Shaping a nanobody against a HigA family antidote protein

The target is an addiction module antidote protein of the HigA family, from Pseudomonadota: MSQELRANAGKSPRFFWVAPRAPLHPGQFLDTRFLQPGRISQEALAAALGISRRRINELVCGKRAVTPDTAVRLALHFGTDVAFWLEMQFAWDLHQAQQLYYRKVKIQV

The starting binder is a nanobody of 115 residues: QLQLVESGGGLVQAGGSMRLSCAASRNTKNFDMGWHRQAPGKQRELVAKIFFQDITYADSVKGRFTISRDNTKNTVYLQMNSLKVEDTAVYYCAAEDYISGQDYWGQGTQVTVSS

Structure prediction before any mutation:
């Protein structure tokens, strides 16, 4: 077990993180691909989703994760699949975890 | 996987109009959908792309071409008006899945604009 973990310490996970660019935070994606092109203010989105403007701002600024509850609200409002938001959040979280892991491994080497 | 099939190409006189269609084999709500073109001897270039309300056009086609989509039919359209001879190219439908980064391409449809 420990030898296998060490053997993998310096390698990228094969499937998600061999891509040439890092994923966006889902909130940044929401802002740049939905709000700005649609000319939707954060206040208007908050009212439409029935959540506070502070929660929307934190999401857009990358300070708050898309929860399953928020993913459902976004999907219903924009007509996307719910899984779309959850998969985007998963990709972001995995990338962040991999970056932290690679920094720790490189520092010790 | 995702299959894309273009239709609507052909021969048209300069100043004319033509509408291209791209039928997808399944739901494309999560994809950047777009049209590219390749003229003889030239590199493939972006013509237009659409994701939700995020629409982009190449400068050379702005005001003449309109991209749209009908998600109930899994179809993307390119309305081409005021066609010029320099619009002559093979037009390709393309899709990019943001999550996986996978690109999908159609077989292409020839558009020929004669003077």
């Amino acid at each position: 077990m420990s030898q296998e973990l060490r053997a993998n310490a310096g390698k990228s996970p094969r499937f998600f993180w061999v891509a040439p660019r890092a994923p966006l935070h889902p909130g940044q994606f929401l802002d740049t691909r939905f709000l700005q092109p649609g000319r939707i203010s954060q206040e208007a989105l908050a009212a439409a989703l029935g959540i506070s403007r502070r929660r929307i701002n934190e999401l857009v600024c990358g300070k708050r994760a898309v929860t399953p509850d928020t993913a459902v609200r976004l999907a219903l409002h924009f007509g996307t699949d719910v899984a779309f938001w959850l998969e985007m959040q998963f990709a972001w979280d995995l990338h962040q975890a991999q970056q932290l892991y690679y920094r720790k491994v490189k520092i010790q080497v | 996987q995702l299959q894309l099939v273009e239709s609507g190409g052909g021969l048209v006189q300069a100043g004319g109009s033509m509408r291209l269609s791209c039928a997808a084999s399944r739901n494309t709500k999560n994809f950047d959908m777009g049209w590219h073109r390749q003229a003889p001897g030239k590199q493939r270039e972006l013509v237009a792309k659409i994701f939700f309300q995020d629409i982009t056009y190449a400068d050379s086609v702005k005001g003449r071409f309109t991209i749209s989509r009908d998600n109930t039919k899994n179809t993307v359209y390119l309305q081409m008006n005021s066609l010029k001879v320099e619009d002559t190219a093979v037009y390709y439908c393309a899709a990019e899945d943001y999550i996986s980064g996978q690109d999908y391409w159609g077989q292409g449809t020839q558009v020929t604009v004669s003077s």

The site combines helices and loops. The target's helices supply a hydrophobic surface of F29, F34, F78, F84 and M88, along with the charged R33, while its loops present the stretch from P20 to L24 and the acidic D81. Numbering runs sequentially along each chain and follows no antibody scheme. All structures and binding effects described here are computed, and would need experiments to confirm them.

In the starting model, binder D32 in CDR1 and D54 in CDR2 form salt bridges with target R33, and binder E96 in CDR3 pairs with target R21. The binder's F51, F52, Y98 and I99 cover the hydrophobic surface. Each mutant is made from and compared with the working design, the best so far, which at first is the starting binder.

N27K, in CDR1, is predicted to be harmless. The asparagine only grazes target D81, and the lysine finds no lasting partner. A positive charge near an acidic residue evidently does not guarantee a salt bridge. With nothing gained, the edit is not kept.

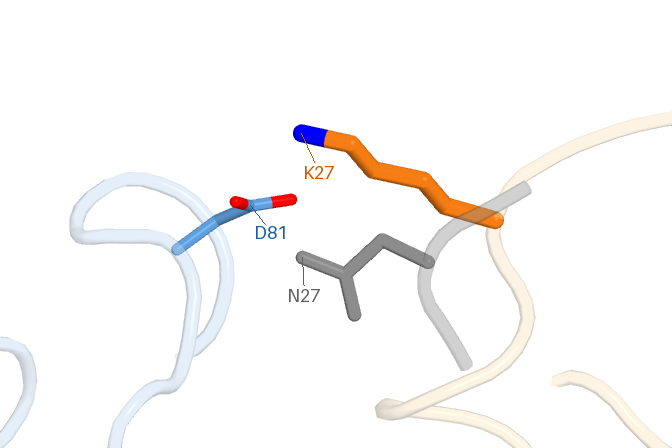
N27K is shown with target D81, with the old side chain in gray, the new one in orange and the target in blue. Each close-up shows one of several predicted models, with close polar atoms joined by dashes; the discussion ignores those that don't recur across predictions.

D54W, in CDR2, is predicted to be neutral. The aspartate's contacts with target R33 and P37 give way to a shifted pose in which tryptophan lies against target F34 and F78 and hydrogen-bonds to the F78 backbone. Binder K29 gains a salt bridge to target D81, while binder Y98 loses its hydrogen bond to target L24. Gains and losses seem to cancel, and the working design stands.

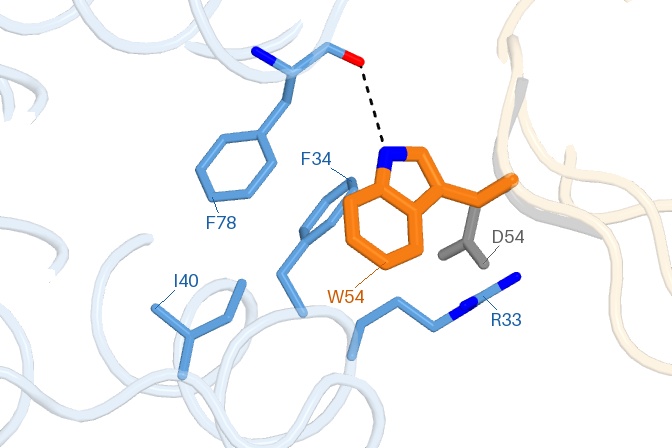
D54W is shown with target R33, F34, I40 and F78, with the old binder laid onto the new pose.

Together, N27H/Q53E are predicted to be harmless. Histidine turns a glancing contact with target D81 into a hydrogen bond, and glutamate in CDR2 rests against target P37 and G38 just as glutamine does. The added bond brings no net benefit, perhaps because water competes well at the rim of an interface. Neither edit is retained.

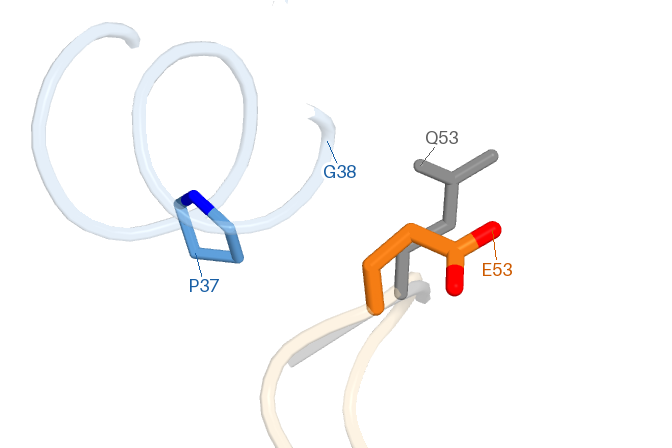
Q53E is shown beside target P37 and G38.

The mutant K29L/F51Y is predicted to be very harmful. In the working design, binder K29 in CDR1 only brushes target G79, whereas binder F51 in CDR2 nestles among target F29, R33, F34 and F84. The mutant cannot be placed reliably on the target. Burying a tyrosine hydroxyl among those rings may be costly, but the loss of the lysine could also matter.

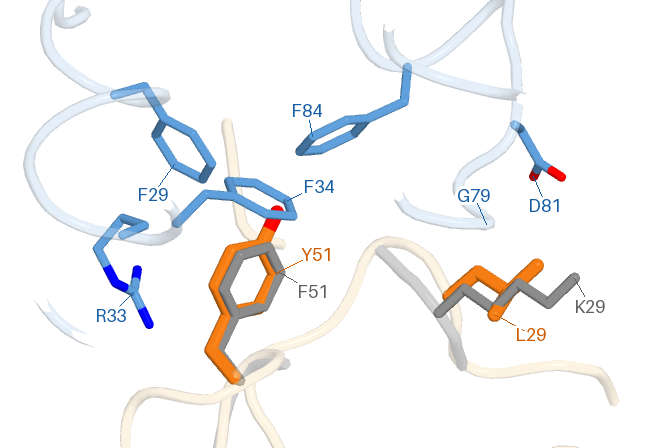
K29L/F51Y is laid onto the earlier pose, with target F29, R33, F34, G79, D81 and F84.

D32K/I99T is also predicted to be strongly harmful. The first edit puts a positive charge where the binder pairs with target R33, and the second puts a smaller, more polar residue where CDR3 meets target E87 and M88. No dependable pose emerges, so charge repulsion and lost packing are both only plausible causes.

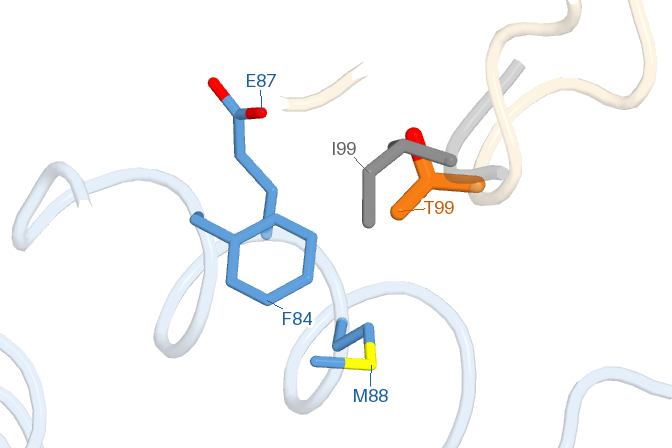
I99T is shown with target F84, E87 and M88.

For D32N/Y98R, the predicted effect is severely harmful. Asparagine removes the charge facing target R33. Arginine replaces a CDR3 ring that lies against target F29 and M88 and hydrogen-bonds to the backbone of target L24. Either change could upset the interface, and the mutant's placement is too uncertain to tell them apart. The starting binder remains the working design.

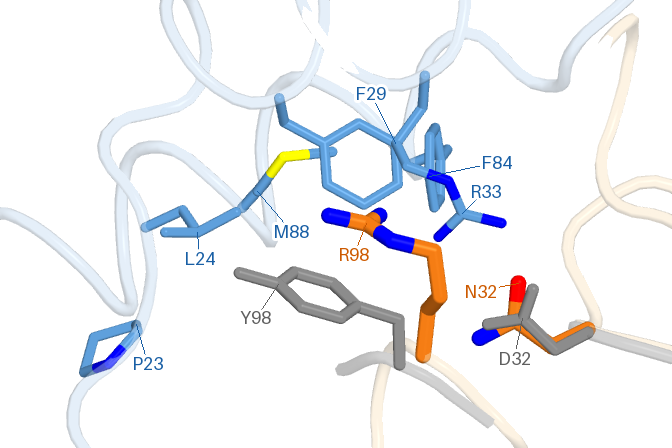
D32N/Y98R is laid onto the earlier pose, with target L24, F29, R33, F84 and M88.

The CDR3 pair Y98F/S100L is predicted to be helpful. Without its hydroxyl, the ring gives up the bond to target L24 and settles against target F29, R33 and F84. Leucine lightly touches target A19 and P20, where serine has no stable contact. Elsewhere, binder K29 gains a salt bridge to target D81. A wholly nonpolar ring may suit this aromatic patch better, though the credit cannot be assigned to either edit alone. Both enter the working design.

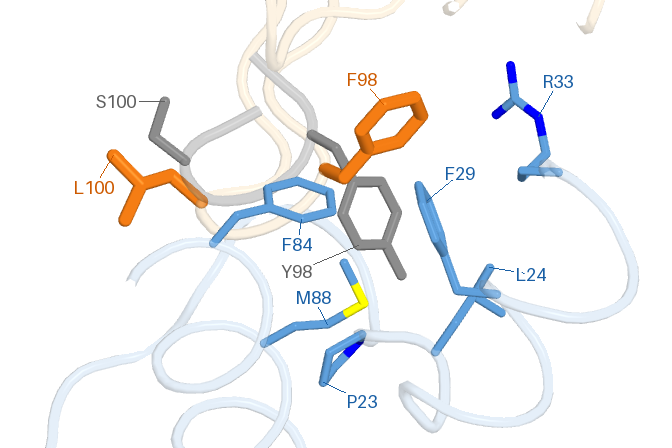
Y98F/S100L is shown with target P23, L24, F29, R33, F84 and M88.

On this new background, D54W is predicted to be very harmful. The salt bridge to target R33 and the contact with target P37 disappear and the pose shifts, but this time tryptophan finds nothing to hold. Binder K49 also comes close to the like charge of target R33, and binder F98 leaves target F84. The likely difference from the earlier attempt is that nothing repays the lost aspartate.

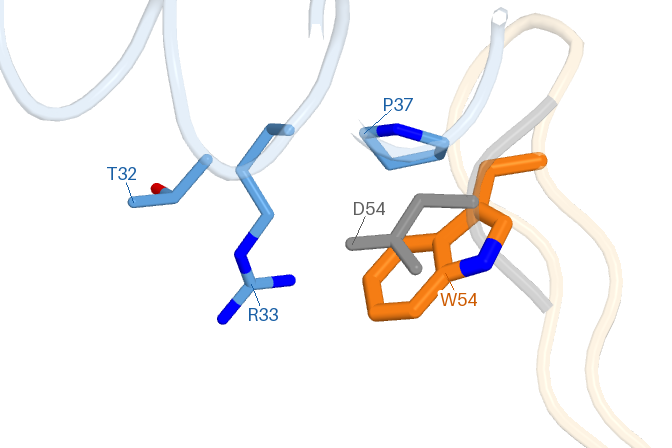
D54W is shown with target T32, R33 and P37.

D32W/G101Y is predicted to be highly harmful. Tryptophan removes an acidic partner of target R33, and tyrosine adds bulk at a CDR3 glycine whose backbone hydrogen-bonds to target R21. Without a trustworthy model of the complex, this pair says little about whether binder position 101 can accept a side chain.

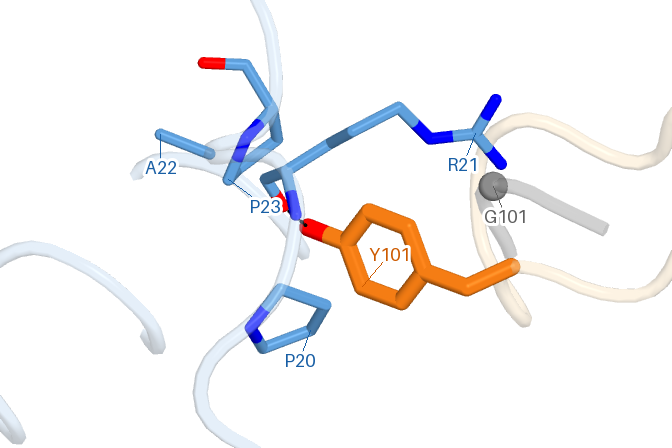
G101Y is shown with target P20, R21, A22 and P23.

The single edit G101M is predicted to be helpful. The backbone hydrogen bond to target R21 survives, and the new side chain lies along target R21, P23 and L24. Flexible and nonpolar, methionine probably molds itself to loop surface that glycine leaves uncovered, outweighing some packing lost elsewhere. M101 is carried forward.

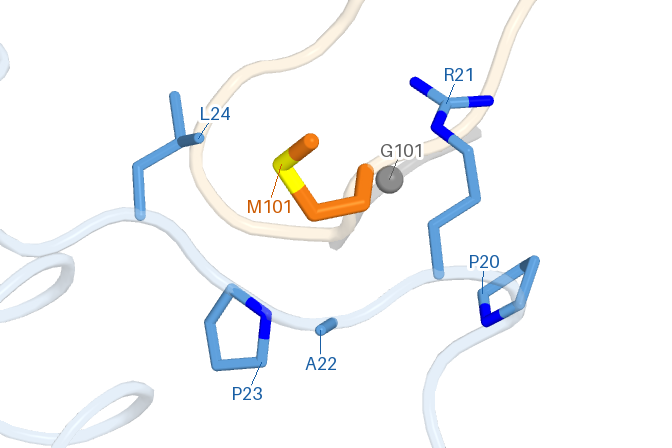
G101M is shown with the target stretch from P20 to L24.

In CDR1, N30E is predicted to be helpful too. Glutamate keeps the asparagine's contact with target F84, and also rests against target D81 and hydrogen-bonds to its backbone. This brings two negative charges close together, but the longer side chain's reach to the backbone appears to be worth more than the repulsion. Binder F98 also gains contact with target L24. E30 joins the working design.

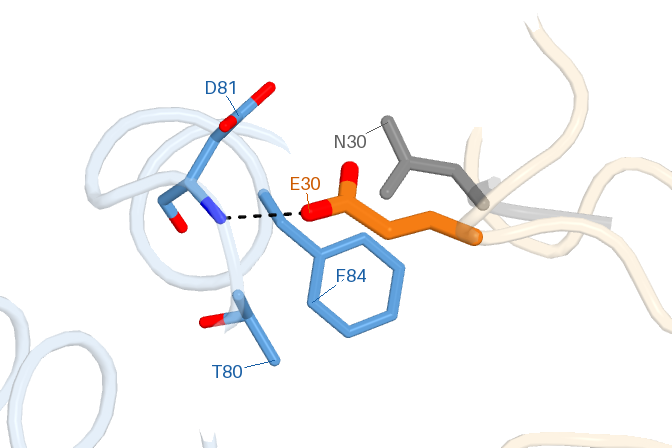
N30E is shown with target T80, D81 and F84.

I99N/D103N, both in CDR3, is predicted to be harmful. Isoleucine sits against target F84, E87 and M88; asparagine keeps the latter two contacts and hydrogen-bonds to the backbones of target F84 and M88. Meanwhile, binder position 103 loses its salt bridge to target R21, and binder F98 and M101 withdraw from target L24. The new hydrogen bonds apparently fail to repay the lost packing and charge pairing, and the pair is dropped.

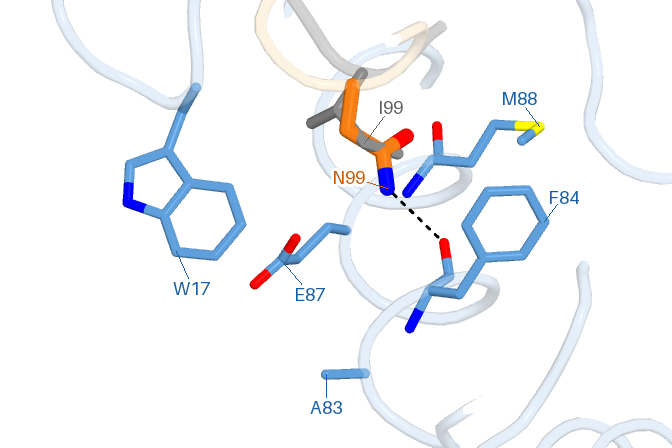
I99N is shown with target W17, A83, F84, E87 and M88.

Made alone, D32W is predicted to be very harmful. Tryptophan still touches target R33 but cannot form the aspartate's salt bridge, and little else changes. This points to the negative charge as the important feature, which fits the poor predictions for all the earlier mutants lacking binder D32.

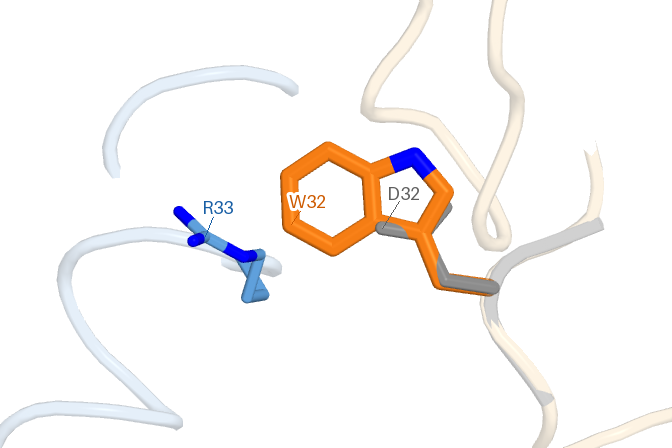
D32W is shown beside target R33.

E96T, in CDR3, is predicted to be harmless. A salt bridge to target R21 dwindles to a faint contact, and binder M101 loses touch with target P23. This bridge may be dispensable because binder D103 pairs with the same arginine. The edit offers no advantage, so E96 stays.

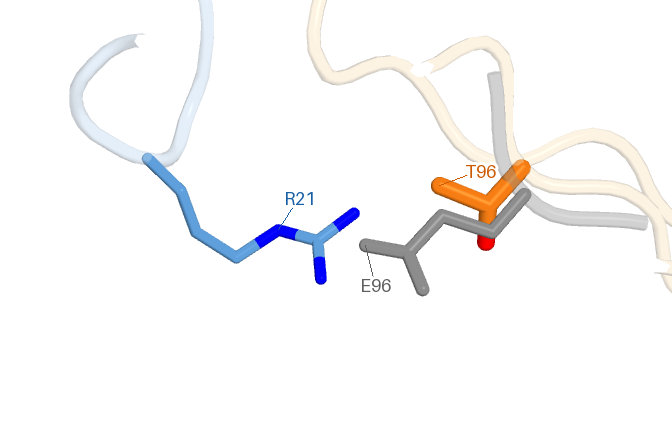
E96T is shown beside target R21.

The combination E30N/F52M is predicted to be strongly harmful. Returning to asparagine gives up the contacts with target D81 and undoes an earlier gain. In CDR2, methionine keeps the phenylalanine's contact with target T80 but not that with target F34. Losing this contact between rings may add to the damage, although F52M is not tested alone.

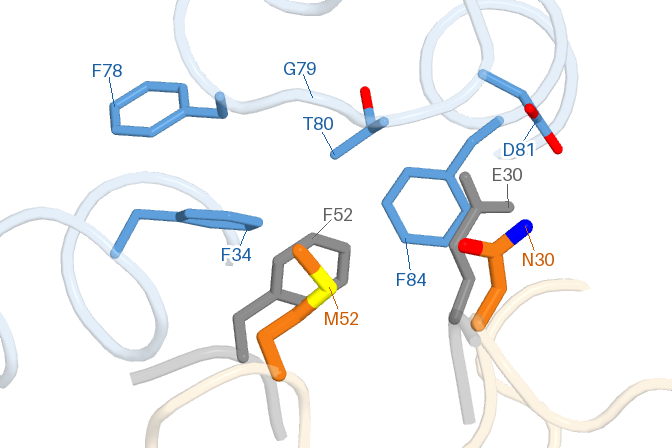
E30N/F52M is shown with target F34, F78, T80, D81 and F84.

A very harmful effect is predicted for K29Y. By now the binder's lysine forms a salt bridge with target D81, whereas tyrosine merely skims target G79, T80 and D81. A position that is barely engaged in the starting model thus seems to matter for its charge.

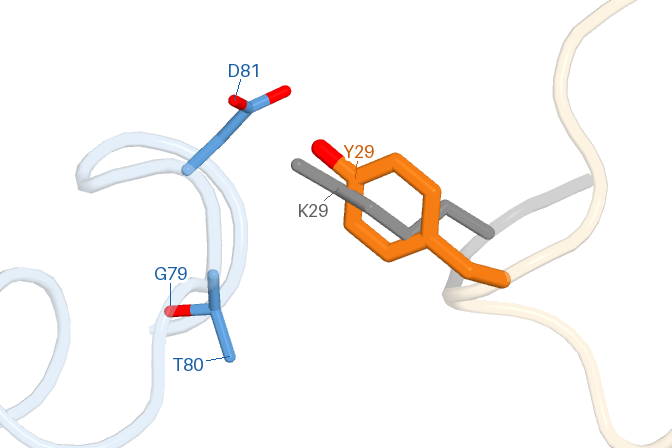
K29Y is shown with target G79, T80 and D81.

With E30 and M101 in the binder, D54W is predicted to be harmful. Tryptophan now lies against target F34, P37 and G38, but the salt bridge to target R33 is again lost, and binder F98 parts from target L24. Across its three backgrounds, the edit seems to cost more the less the ring finds in exchange, and it never improves on aspartate.

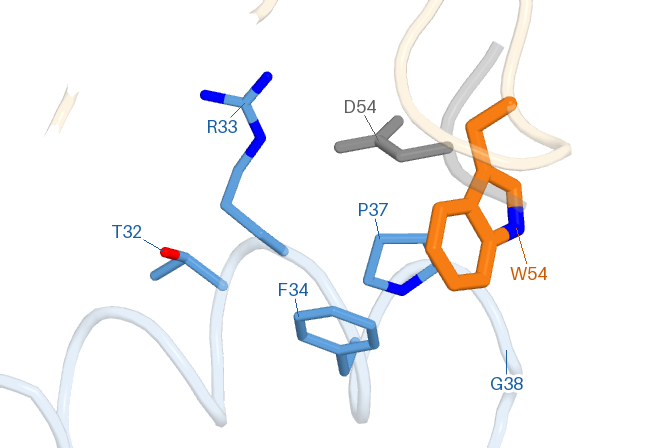
D54W is shown with target T32, R33, F34, P37 and G38.

E30I is predicted to be severely harmful. The isoleucine side chain cannot hydrogen-bond to the backbone of target D81, and only grazes target D81, F84 and E87. Contacts in CDR2 rearrange too, with binder F52 moving from target F34 to D81 and F84. A branched, nonpolar residue probably lacks both the reach and the polar tip useful here, and the edit is discarded.

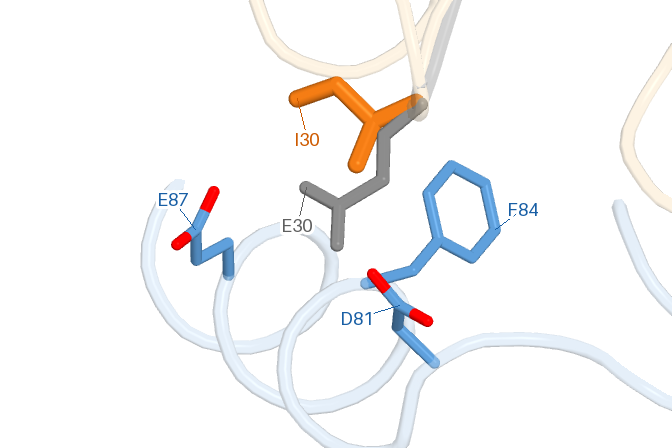
E30I is shown with target D81, F84 and E87, with the old binder laid onto the new pose.

The best design overall carries N30E/Y98F/S100L/G101M and is predicted to bind far better than the starting nanobody, through a confidently modelled interface. Its sequence is: QLQLVESGGGLVQAGGSMRLSCAASRNTKEFDMGWHRQAPGKQRELVAKIFFQDITYADSVKGRFTISRDNTKNTVYLQMNSLKVEDTAVYYCAAEDFILMQDYWGQGTQVTVSS

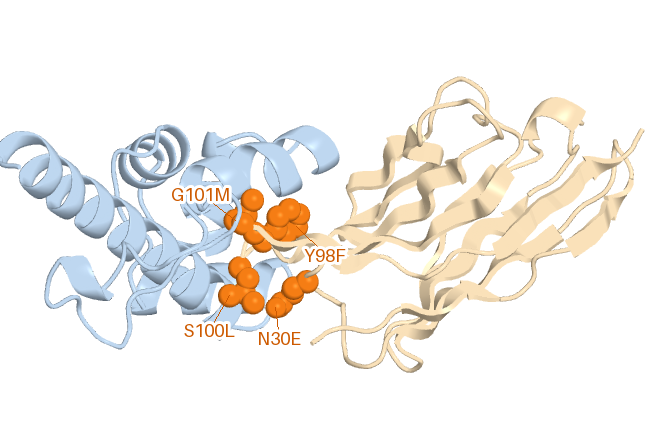
The whole final complex is shown with the target in pale blue, the binder in pale orange and the side chains that differ from the start as orange spheres.

The predictions favor a binder that covers the target's hydrophobic surface while matching its charges. Binder F51, F52 and F98 supply aromatic rings for target F29, F34 and L24, and binder I99 offers a nonpolar side chain to target F84 and M88. A flexible hydrophobic residue at binder position 101 extends this cover to the target loop from R21 to L24. Binder L100 accompanies F98, but its own contribution is unknown.

Among the binder's polar positions, the predictions favor aspartates at 32 and 54 for target R33, lysine at 29 for the charge of target D81, and glutamate at 30 for that residue's backbone. An acidic partner for target R21 also seems desirable, although binder E96 can be spared while D103 is present. They argue against trading the binder's charged residues at 29, 30, 32 or 54 for hydrophobic bulk and, less certainly because the evidence comes from paired edits, against making positions 51, 98 and 99 more polar.